Residue replacements in a minibinder directed at FliS

The target was the flagellar secretion chaperone FliS from Pseudomonadota.

Target sequence: MAAFPQTNKLAAYSSTAAHGGVAAADPHKLVVMLIDGAIERIRAAQGCIEHGQMAEKAQLIHRATAIIGELNASLDLSAGGQIAANLSELYDYMIRRLLAATLENKVEMLEEVGTLLHEIRDAWIAIPTEARNK

Starting binder sequence: DLLEELKKRLKALASSKDQKEAFKEFLKSMGYDVDDDEDEEESEEFDEGMEEFMKKFMKAMEKFIEFLEKEEKKKKQ

Structure prediction before any mutation:
Amino acid sequence: MAAFPQTNKLAAYSSTAAHGGVAAADPHKLVVMLIDGAIERIRAAQGCIEHGQMAEKAQLIHRATAIIGELNASLDLSAGGQIAANLSELYDYMIRRLLAATLENKVEMLEEVGTLLHEIRDAWIAIPTEARNK
Amino acid sequence: DLLEELKKRLKALASSKDQKEAFKEFLKSMGYDVDDDEDEEESEEFDEGMEEFMKKFMKAMEKFIEFLEKEEKKKKQ
């Protein structure tokens, strides 16, 4: 089975699309959904720090780092040029910053990552839908 | 050093001609359909969206640099 060349990447996209209404042909919605998911978890982790819920905080931050890892994995560094390279550095920083925040329990560090994610979200929202074939 | 390399890359990207080509290159790599070599003309809406994307992207990168600079100062304190 693994020895046969298959469209495994397309099959993975089809499975994902069935879950969230996200289609492989709509990369815009996928990125925005991932960014929103990370922001939500970071905000929840801030609340957990405020209420002393350290195990739940760690789980939420771990999930946020996994989401940012998916954003980073979606980049094609060989084809995406300077923008992809800069985004990859930013995503790597976000992950390192979140892990440091888990160890130090500093809401400030979570707020920094949330600020960066919000700015990137605004950039993605600006991408014209006309960039897709009609 | 990441900070100095990052500043150099952002300075190079700030060129208006480089920004448009970088944007189209990035979108194609992300699976968008960009007609940069077809008979279709770029719309005003496309150009406006591109300018807004680049403005907000550059703003995010500037904040990133600010956070890195703050980190460097804390380590030396």
């Amino acid at each position: 089975m693994a020895a046969f060349p298959q469209t495994n990447k397309l099959a993975a996209y089809s499975s994902t699309a069935a879950h969230g209404g996200v289609a492989a042909a709509d990369p815009h919605k996928l990125v925005v959904m991932l960014i929103d998911g990370a922001i939500e978890r970071i905000r929840a982790a801030q609340g957990c720090i405020e209420h002393g819920q350290m195990a739940e905080k760690a789980q939420l931050i771990h999930r946020a780092t996994a989401i940012i890892g998916e954003l980073n994995a979606s980049l094609d560094l060989s084809a995406g040029g300077q923008i992809a390279a800069n985004l990859s550095e930013l995503y790597d920083y976000m992950i390192r910053r979140l892990l440091a925040a888990t160890l130090e329990n500093k809401v400030e560090m979570l707020e920094e990552v949330g600020t960066l994610l919000h700015e990137i979200r605004d950039a993605w929202i600006a991408i014209p839908t006309e960039a897709r074939n009609k | 050093d990441l900070l100095e390399e990052l500043k150099k890359r952002l300075k190079a990207l700030a060129s208006s001609k480089d920004q448009k080509e970088a944007f189209k290159e990035f979108l194609k790599s992300m699976g968008y359909d960009v007609d940069d070599d077809e008979d279709e003309e770029e719309s005003e809406e496309f150009d406006e969206g591109m300018e807004e994307f680049m403005k907000k992207f550059m703003k995010a990168m500037e904040k990133f640099i600010e956070f890195l600079e703050k980190e460097e100062k804390k380590k030396k304190q």

All structures and outcomes described here were predicted by computation, and none was measured.

The first mutant of the binder was L2->I + Y32->L + F53->L. In the starting design, which served as the baseline, L2 touched FliS E89, loop residue Y32 hydrogen-bonded to FliS H28 and lay against I127, A131 and R132, and F53 contacted FliS I83, A123 and I127. Computed binding went down sharply. The binder could not be placed reliably, perhaps because leucines could not fill the space left by two aromatic rings.

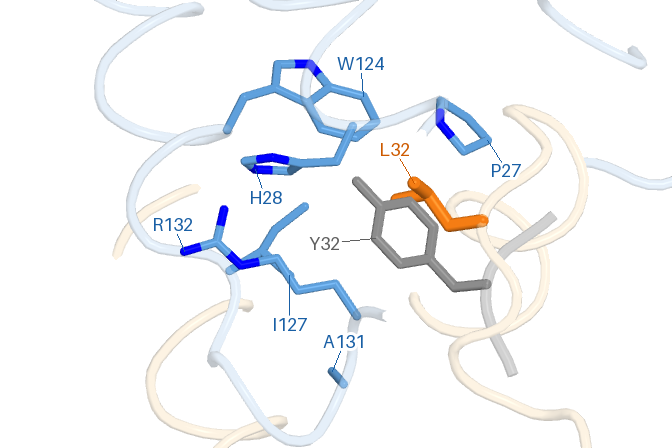
Y32->L near FliS H28, W124, I127 and A131, with the old side chain in gray, the new one in orange and target residues in blue. Throughout, dashed lines are the polar contacts of just the one model drawn; the discussion ignores those that don't recur across predictions.

F46->L + M50->L + A60->Y altered the binder's third helix, where F46 rested on FliS P128, M50 grazed the same proline, and A60 faced FliS E119 and I120. The mutant scored far below the baseline. No dependable complex emerged; tyrosine may have been too bulky for the alanine site, although it was not tested alone.

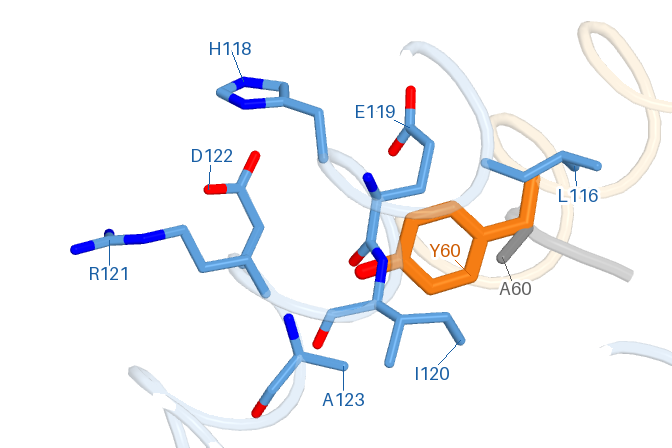
A60->Y, overlaid on the baseline pose, near FliS L116, E119, I120 and A123.

In F23->L + D33->S + F67->Y, the original F23 touched FliS P128, D33 made a backbone hydrogen bond with FliS A131, and F67 met FliS Y93, E112 and L116. The set was predicted to be harmless but offered no gain and was not kept. L23 contacted FliS I83 instead, while S33 and Y67 preserved the old contacts, plausibly because a backbone bond needs no particular side chain and tyrosine retains the ring.

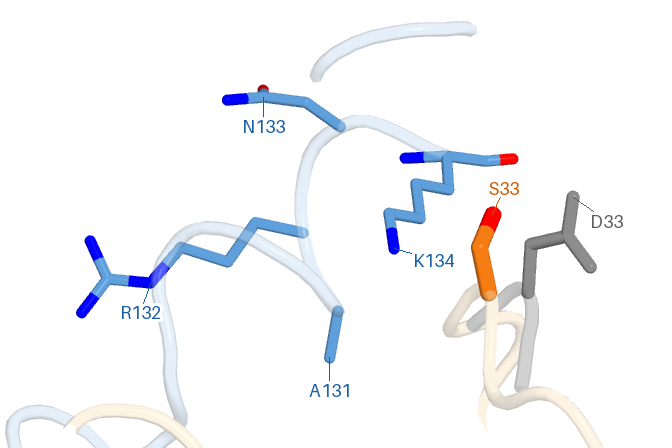
D33->S beside FliS A131, R132, N133 and K134.

R9->G + S29->Y + M61->K involved the salt bridge from R9 to FliS E89, the contact of S29 with FliS A79, and that of M61 with FliS N86 and L90. The modelled interaction became much weaker. With no trustworthy placement, the cause was uncertain: glycine can destabilize a helix, tyrosine might crowd the target loop, and lysine brings charge toward a leucine.

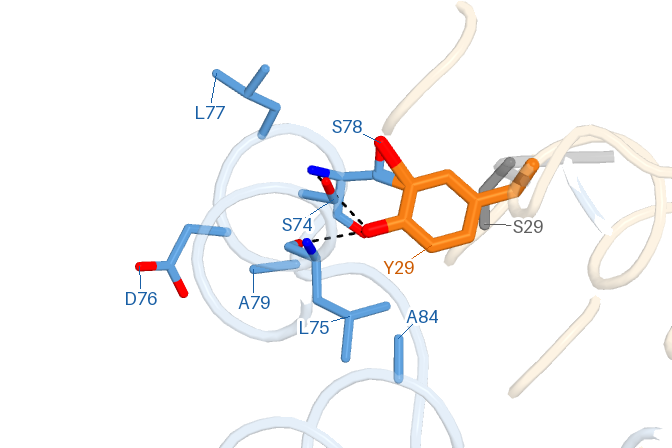
S29->Y beside FliS L75, D76 and A79.

R9->K + F23->S + G49->W changed the arginine paired with FliS E89, the ring on FliS P128, and a glycine that skimmed FliS A126 and P128. This combination was predicted to be very harmful. The binding mode was unresolved, and a tryptophan where there had been no side chain was one possible obstacle.

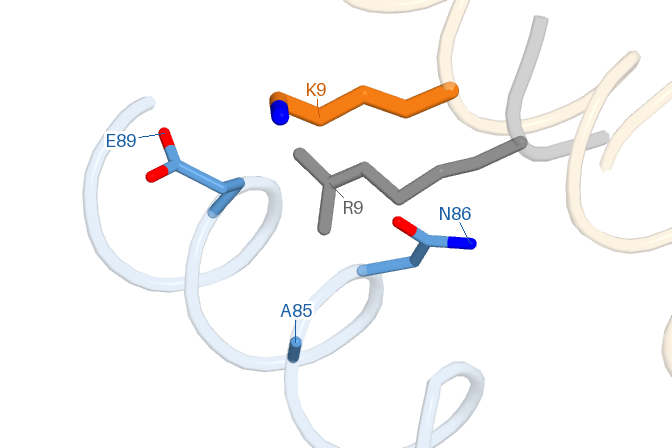
R9->K near FliS A85, N86 and E89.

Before E25->K + M30->Q + K56->H, E25 lay against FliS G80, M30 against FliS L75, and K56 against FliS D122 and A123. The modelled interface improved, and this mutant became the baseline. H56 kept the lysine's contacts and added a hydrogen bond to FliS E119, K25 moved to FliS A79 and G81, and Q30 made only glancing contact. Binder K70 also gained a salt bridge to FliS E108. The new polar pairings with acidic target residues may have helped, but no single replacement could be credited.

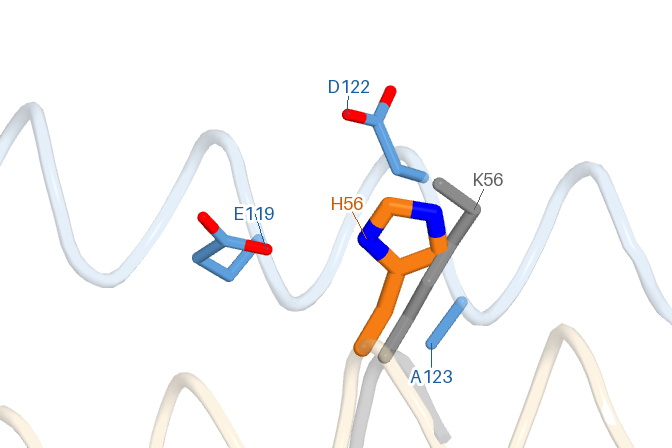
K56->H with FliS E119, D122 and A123.

Y32->F + F64->L + F67->L exchanged three aromatic residues. Y32 now hydrogen-bonded to FliS H28 and W124, F64 covered FliS E89, L90 and Y93, and F67 touched FliS Y93, E112 and L116. Computed binding was essentially unchanged, and the baseline stood. F32 lost the hydrogen bonds but stayed in its site, L64 kept the same partners, and L67 gave up FliS L116. Nonpolar packing appeared sufficient here.

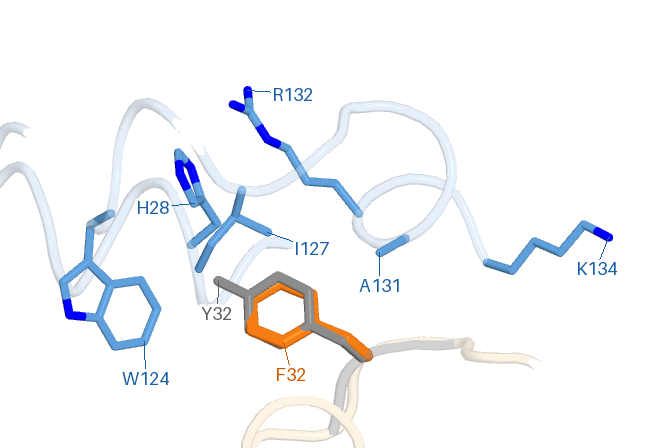
Y32->F among FliS H28, W124, I127 and A131.

In L13->M + K28->R + F67->R, the original L13 touched FliS Q82, K28 had no consistent partner, and F67 lay on FliS Y93, E112 and L116. Computed binding went up, and all three replacements were carried forward. R67 stayed against FliS Y93 and formed a salt bridge with E112, despite the target's nearby positive R97. M13 reached FliS I83 as well as Q82, and binder L6 gained packing and a backbone hydrogen bond with FliS N86. The charge pair, a better seated first helix, or both could account for the gain.

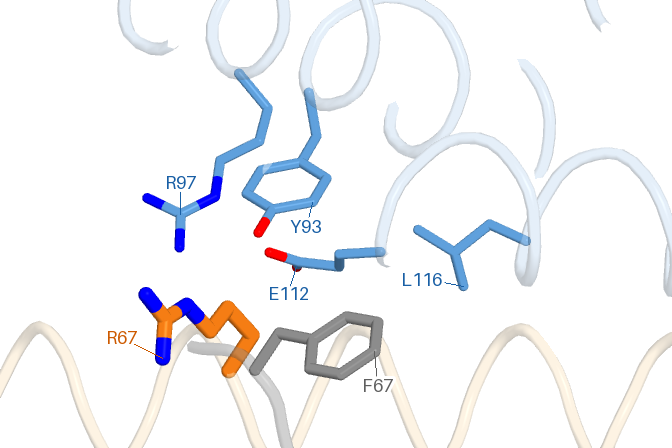
F67->R with FliS Y93, R97, E112 and L116.

R9->H + D33->E + F64->H followed. By now R9 lay along FliS Q82 and A85 and hydrogen-bonded to N86; D33 held the backbone of FliS A131, and F64 covered FliS E89, L90 and Y93. The mutant scored below the baseline. E33 kept the backbone bond, but H9 reached only FliS Q82, H64 lost FliS E89, and binder L6 left FliS N86. The histidines may have spanned this target helix less well.

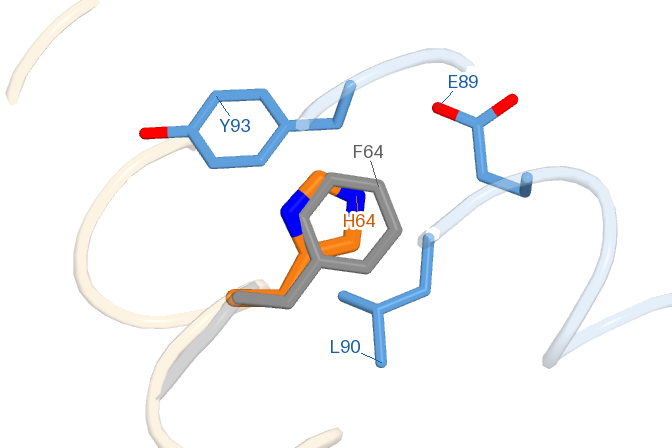
F64->H facing FliS E89, L90 and Y93.

K25->I + S43->Y + F57->L replaced a lysine on FliS A79 and G81, a loop serine hydrogen-bonded to FliS E130, and a ring on FliS I83. The modelled interaction got weaker. I25 shifted to FliS G80 and L57 touched FliS I83 and L87, but Y43 did not reproduce the serine's bond. That loss, or the reduced contact of the binder's first helix, may have been responsible.

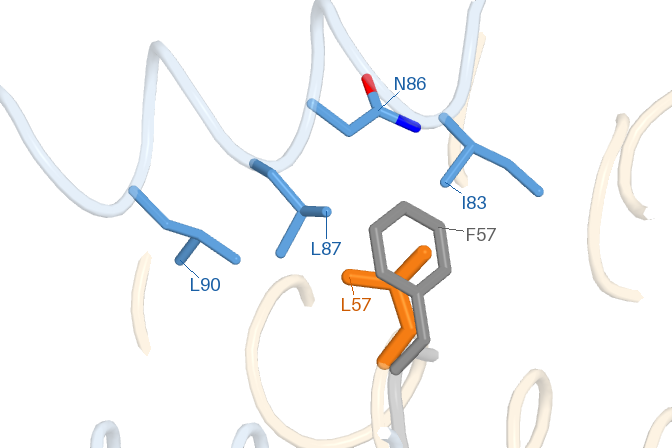
F57->L near FliS I83, N86, L87 and L90.

L6->H + F26->M + F57->Y affected L6 on FliS N86 and E89, F26 nestled among FliS L75, I83, A84, L87 and W124, and F57 on FliS I83. The modelled interface deteriorated severely. H6 disengaged and M26 retained only FliS I83 and W124. A new hydrogen bond from Y57 to FliS N86 apparently could not offset so much lost hydrophobic packing.

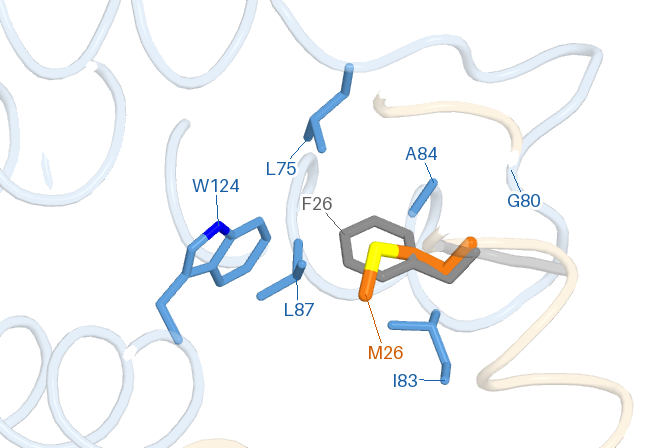
F26->M among FliS L75, I83, A84, L87 and W124.

Before M13->Y + L27->A + E52->Q, M13 contacted FliS Q82 and I83, L27 contacted FliS I127, and E52 contacted FliS A126. Computed binding fell. Y13 traded packing on FliS I83 for a hydrogen bond to its backbone, A27 no longer reached the target, and Q52 scarcely did. Poorer coverage of the two target isoleucines was a plausible cause.

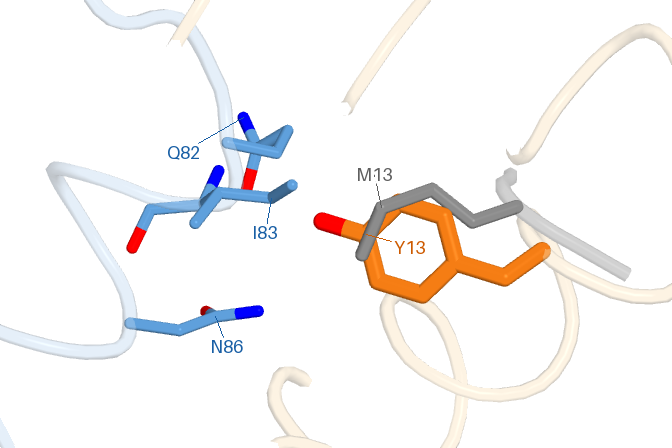
M13->Y beside FliS Q82, I83 and N86.

L10->F + M13->L + F64->D changed a leucine that brushed FliS N86, the methionine on FliS Q82 and I83, and the ring over FliS E89, L90 and Y93. It scored far below the baseline. F10 found no lasting partner, L13 kept the methionine's contacts, and D64 touched only FliS L90. A short carboxylate probably suited neither that nonpolar surface nor the adjacent glutamate.

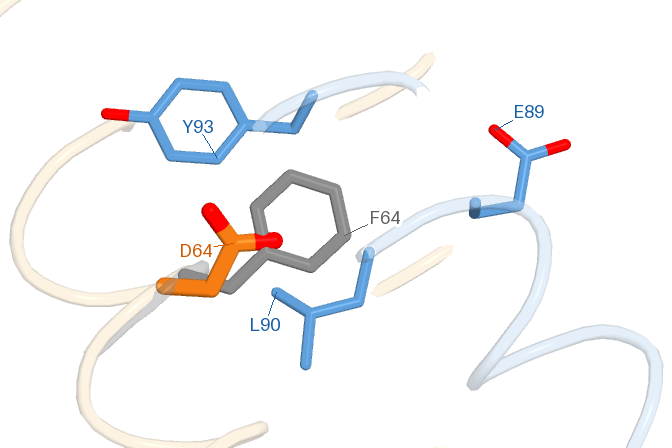
F64->D facing FliS E89, L90 and Y93.

In Q30->M + S43->D + M54->F, the outgoing Q30 lay loosely by FliS L75 and W124, S43 hydrogen-bonded to FliS E130, and M54 touched FliS I83. The set was predicted to be harmful. M30 settled against FliS L75 and W124 and F54 kept FliS I83, but D43 put a negative charge next to FliS E130. Repulsion in place of a hydrogen bond may have outweighed the added packing.

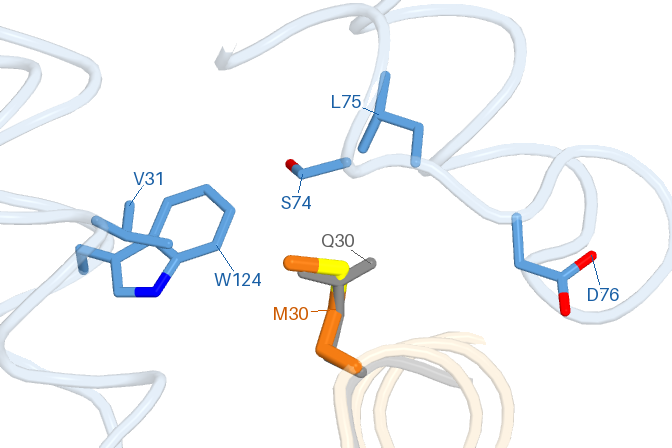
Q30->M near FliS S74, L75, D76 and W124.

R9->Y + H56->R + F57->I altered R9 along FliS Q82, A85 and N86, H56 bonded to FliS E119, and F57 on FliS I83. Computed binding dropped steeply. Although R56 formed a salt bridge with FliS E119, Y9 kept only FliS Q82, and I57 moved to FliS L87 and A123. Binder L2 and L6 also lost contacts, suggesting that the first helix had loosened.

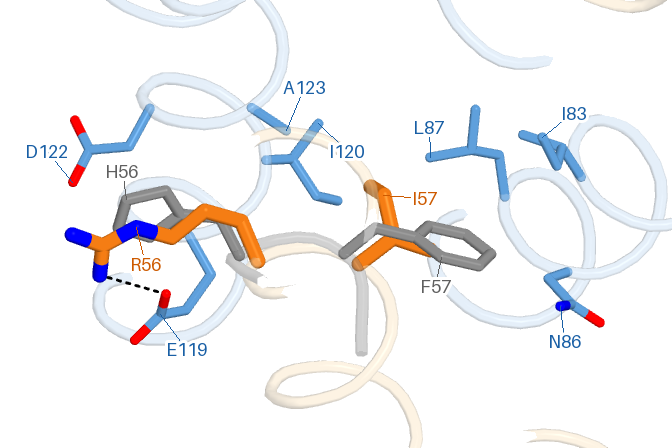
H56->R + F57->I with FliS I83, L87, E119 and A123.

R9->K + L10->K + L27->Q replaced the arginine bonded to FliS N86, a leucine at the edge of that asparagine, and the leucine on FliS I127. A much weaker modelled interaction resulted. None of the new side chains made firm contact. Lysine presumably could not mimic arginine's broad guanidinium group, and glutamine was a poor match for isoleucine.

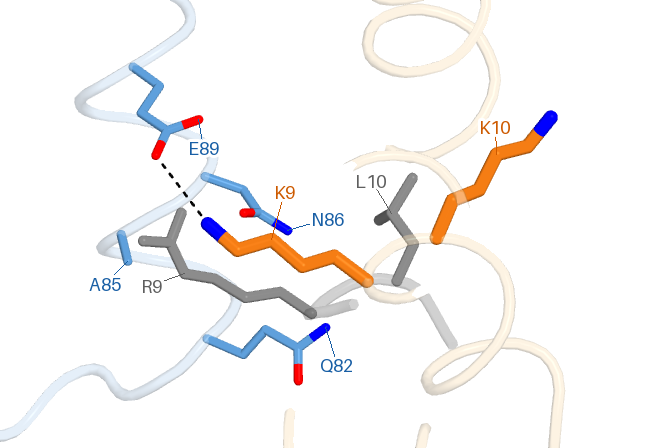
R9->K + L10->K near FliS Q82, A85, N86 and E89.

Before Y32->F + K59->R + K63->R, Y32 hydrogen-bonded to FliS H28 and W124, K59 touched FliS E119, and K63 formed a salt bridge with that glutamate. The mutant scored level with the baseline and was not adopted. F32 packed broadly, reaching FliS P27; R59 stayed on FliS E119; and R63 lay on FliS T115 and L116 without the salt bridge. The tyrosine hydroxyl again seemed dispensable.

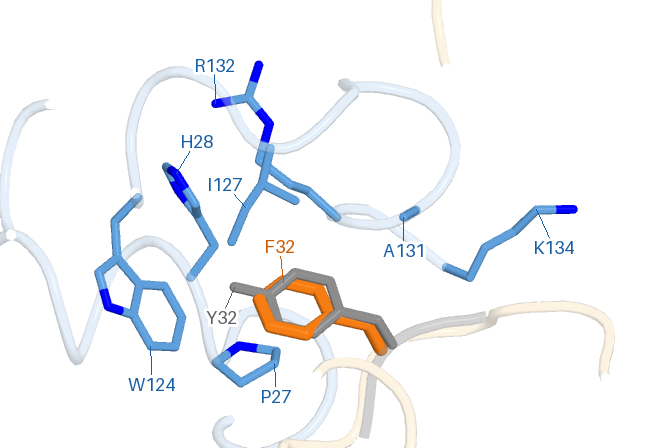
Y32->F among FliS P27, H28, W124 and I127.

M13->S + E45->Y + A60->G involved M13 on FliS Q82 and I83, E45 at the fringe of FliS P128, and A60 on FliS I120. The modelled interface deteriorated greatly. Neither S13 nor Y45 engaged the target, and G60 only skimmed it. The smaller residues probably removed useful packing, and glycine may also have destabilized the third helix.

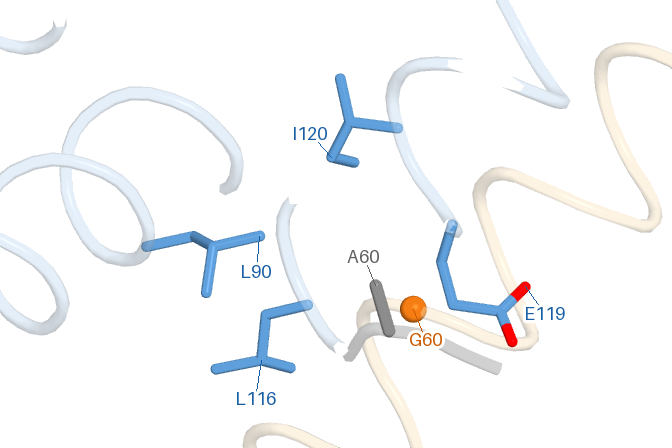
A60->G near FliS L90, L116, E119 and I120.

In R9->E + K25->Q + E52->K, R9 had spanned FliS Q82, A85 and N86, K25 had touched FliS A79 and G81, and E52 had rested on FliS A126. Computed binding went down. Q25 hydrogen-bonded to the backbone of FliS A79, but E9 retained only FliS Q82 and K52 made little contact. Losing the arginine's reach was again a likely contributor.

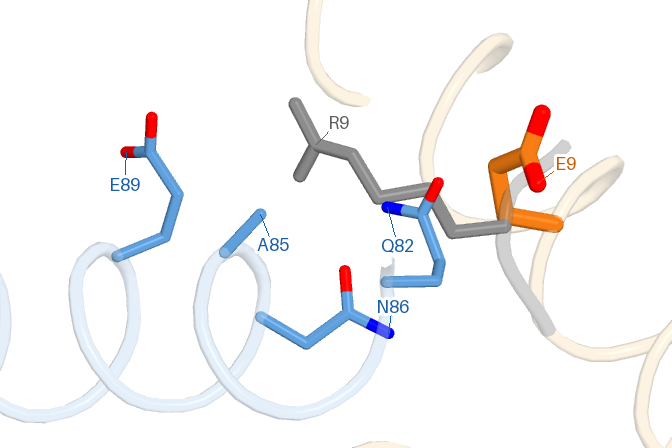
R9->E near FliS Q82, A85, N86 and E89.

The best design overall carried E25->K + M30->Q + K56->H together with L13->M + K28->R + F67->R. It scored above the starting design, and its interface was predicted with confidence.

Final binder sequence: DLLEELKKRLKAMASSKDQKEAFKKFLRSQGYDVDDDEDEEESEEFDEGMEEFMKHFMKAMEKFIERLEKEEKKKKQ

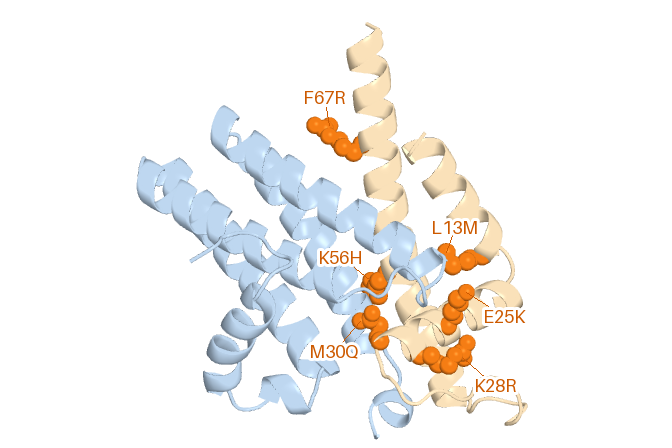
The final complex, with FliS in pale blue, the binder in pale orange and side chains that differ from the start as orange spheres.

Because replacements always came in groups, the preferences of individual positions remained inferences. The predictions favored hydrophobic coverage of FliS L75, I83, L87, W124 and I127, supplied by binder M13, F26, L27, F53, M54 and F57. They also favored an aromatic ring at binder position 32, with or without a hydroxyl, alanine at 60, and phenylalanine or leucine at 64. Around this core, the preferred design met the target's acidic residues with suitable partners: S43 for FliS E130, H56 for FliS E119 and R67 for FliS E112, although position 67 tolerated several side chains.

On the binder's first helix, the predictions favored L6 and R9 against FliS N86. Every mutant lacking R9 scored lower. Once the backbone bond of L6 had formed, every lower-scoring mutant lost it, even when the replacements were distant, so its loss may have been a symptom as much as a cause. The changes to avoid, as modelled, were acidic residues at binder positions 43 and 64, glycine or a bulky ring at 60, and smaller or more polar side chains in the hydrophobic core, where an added hydrogen bond or salt bridge nearby did not make up for lost packing.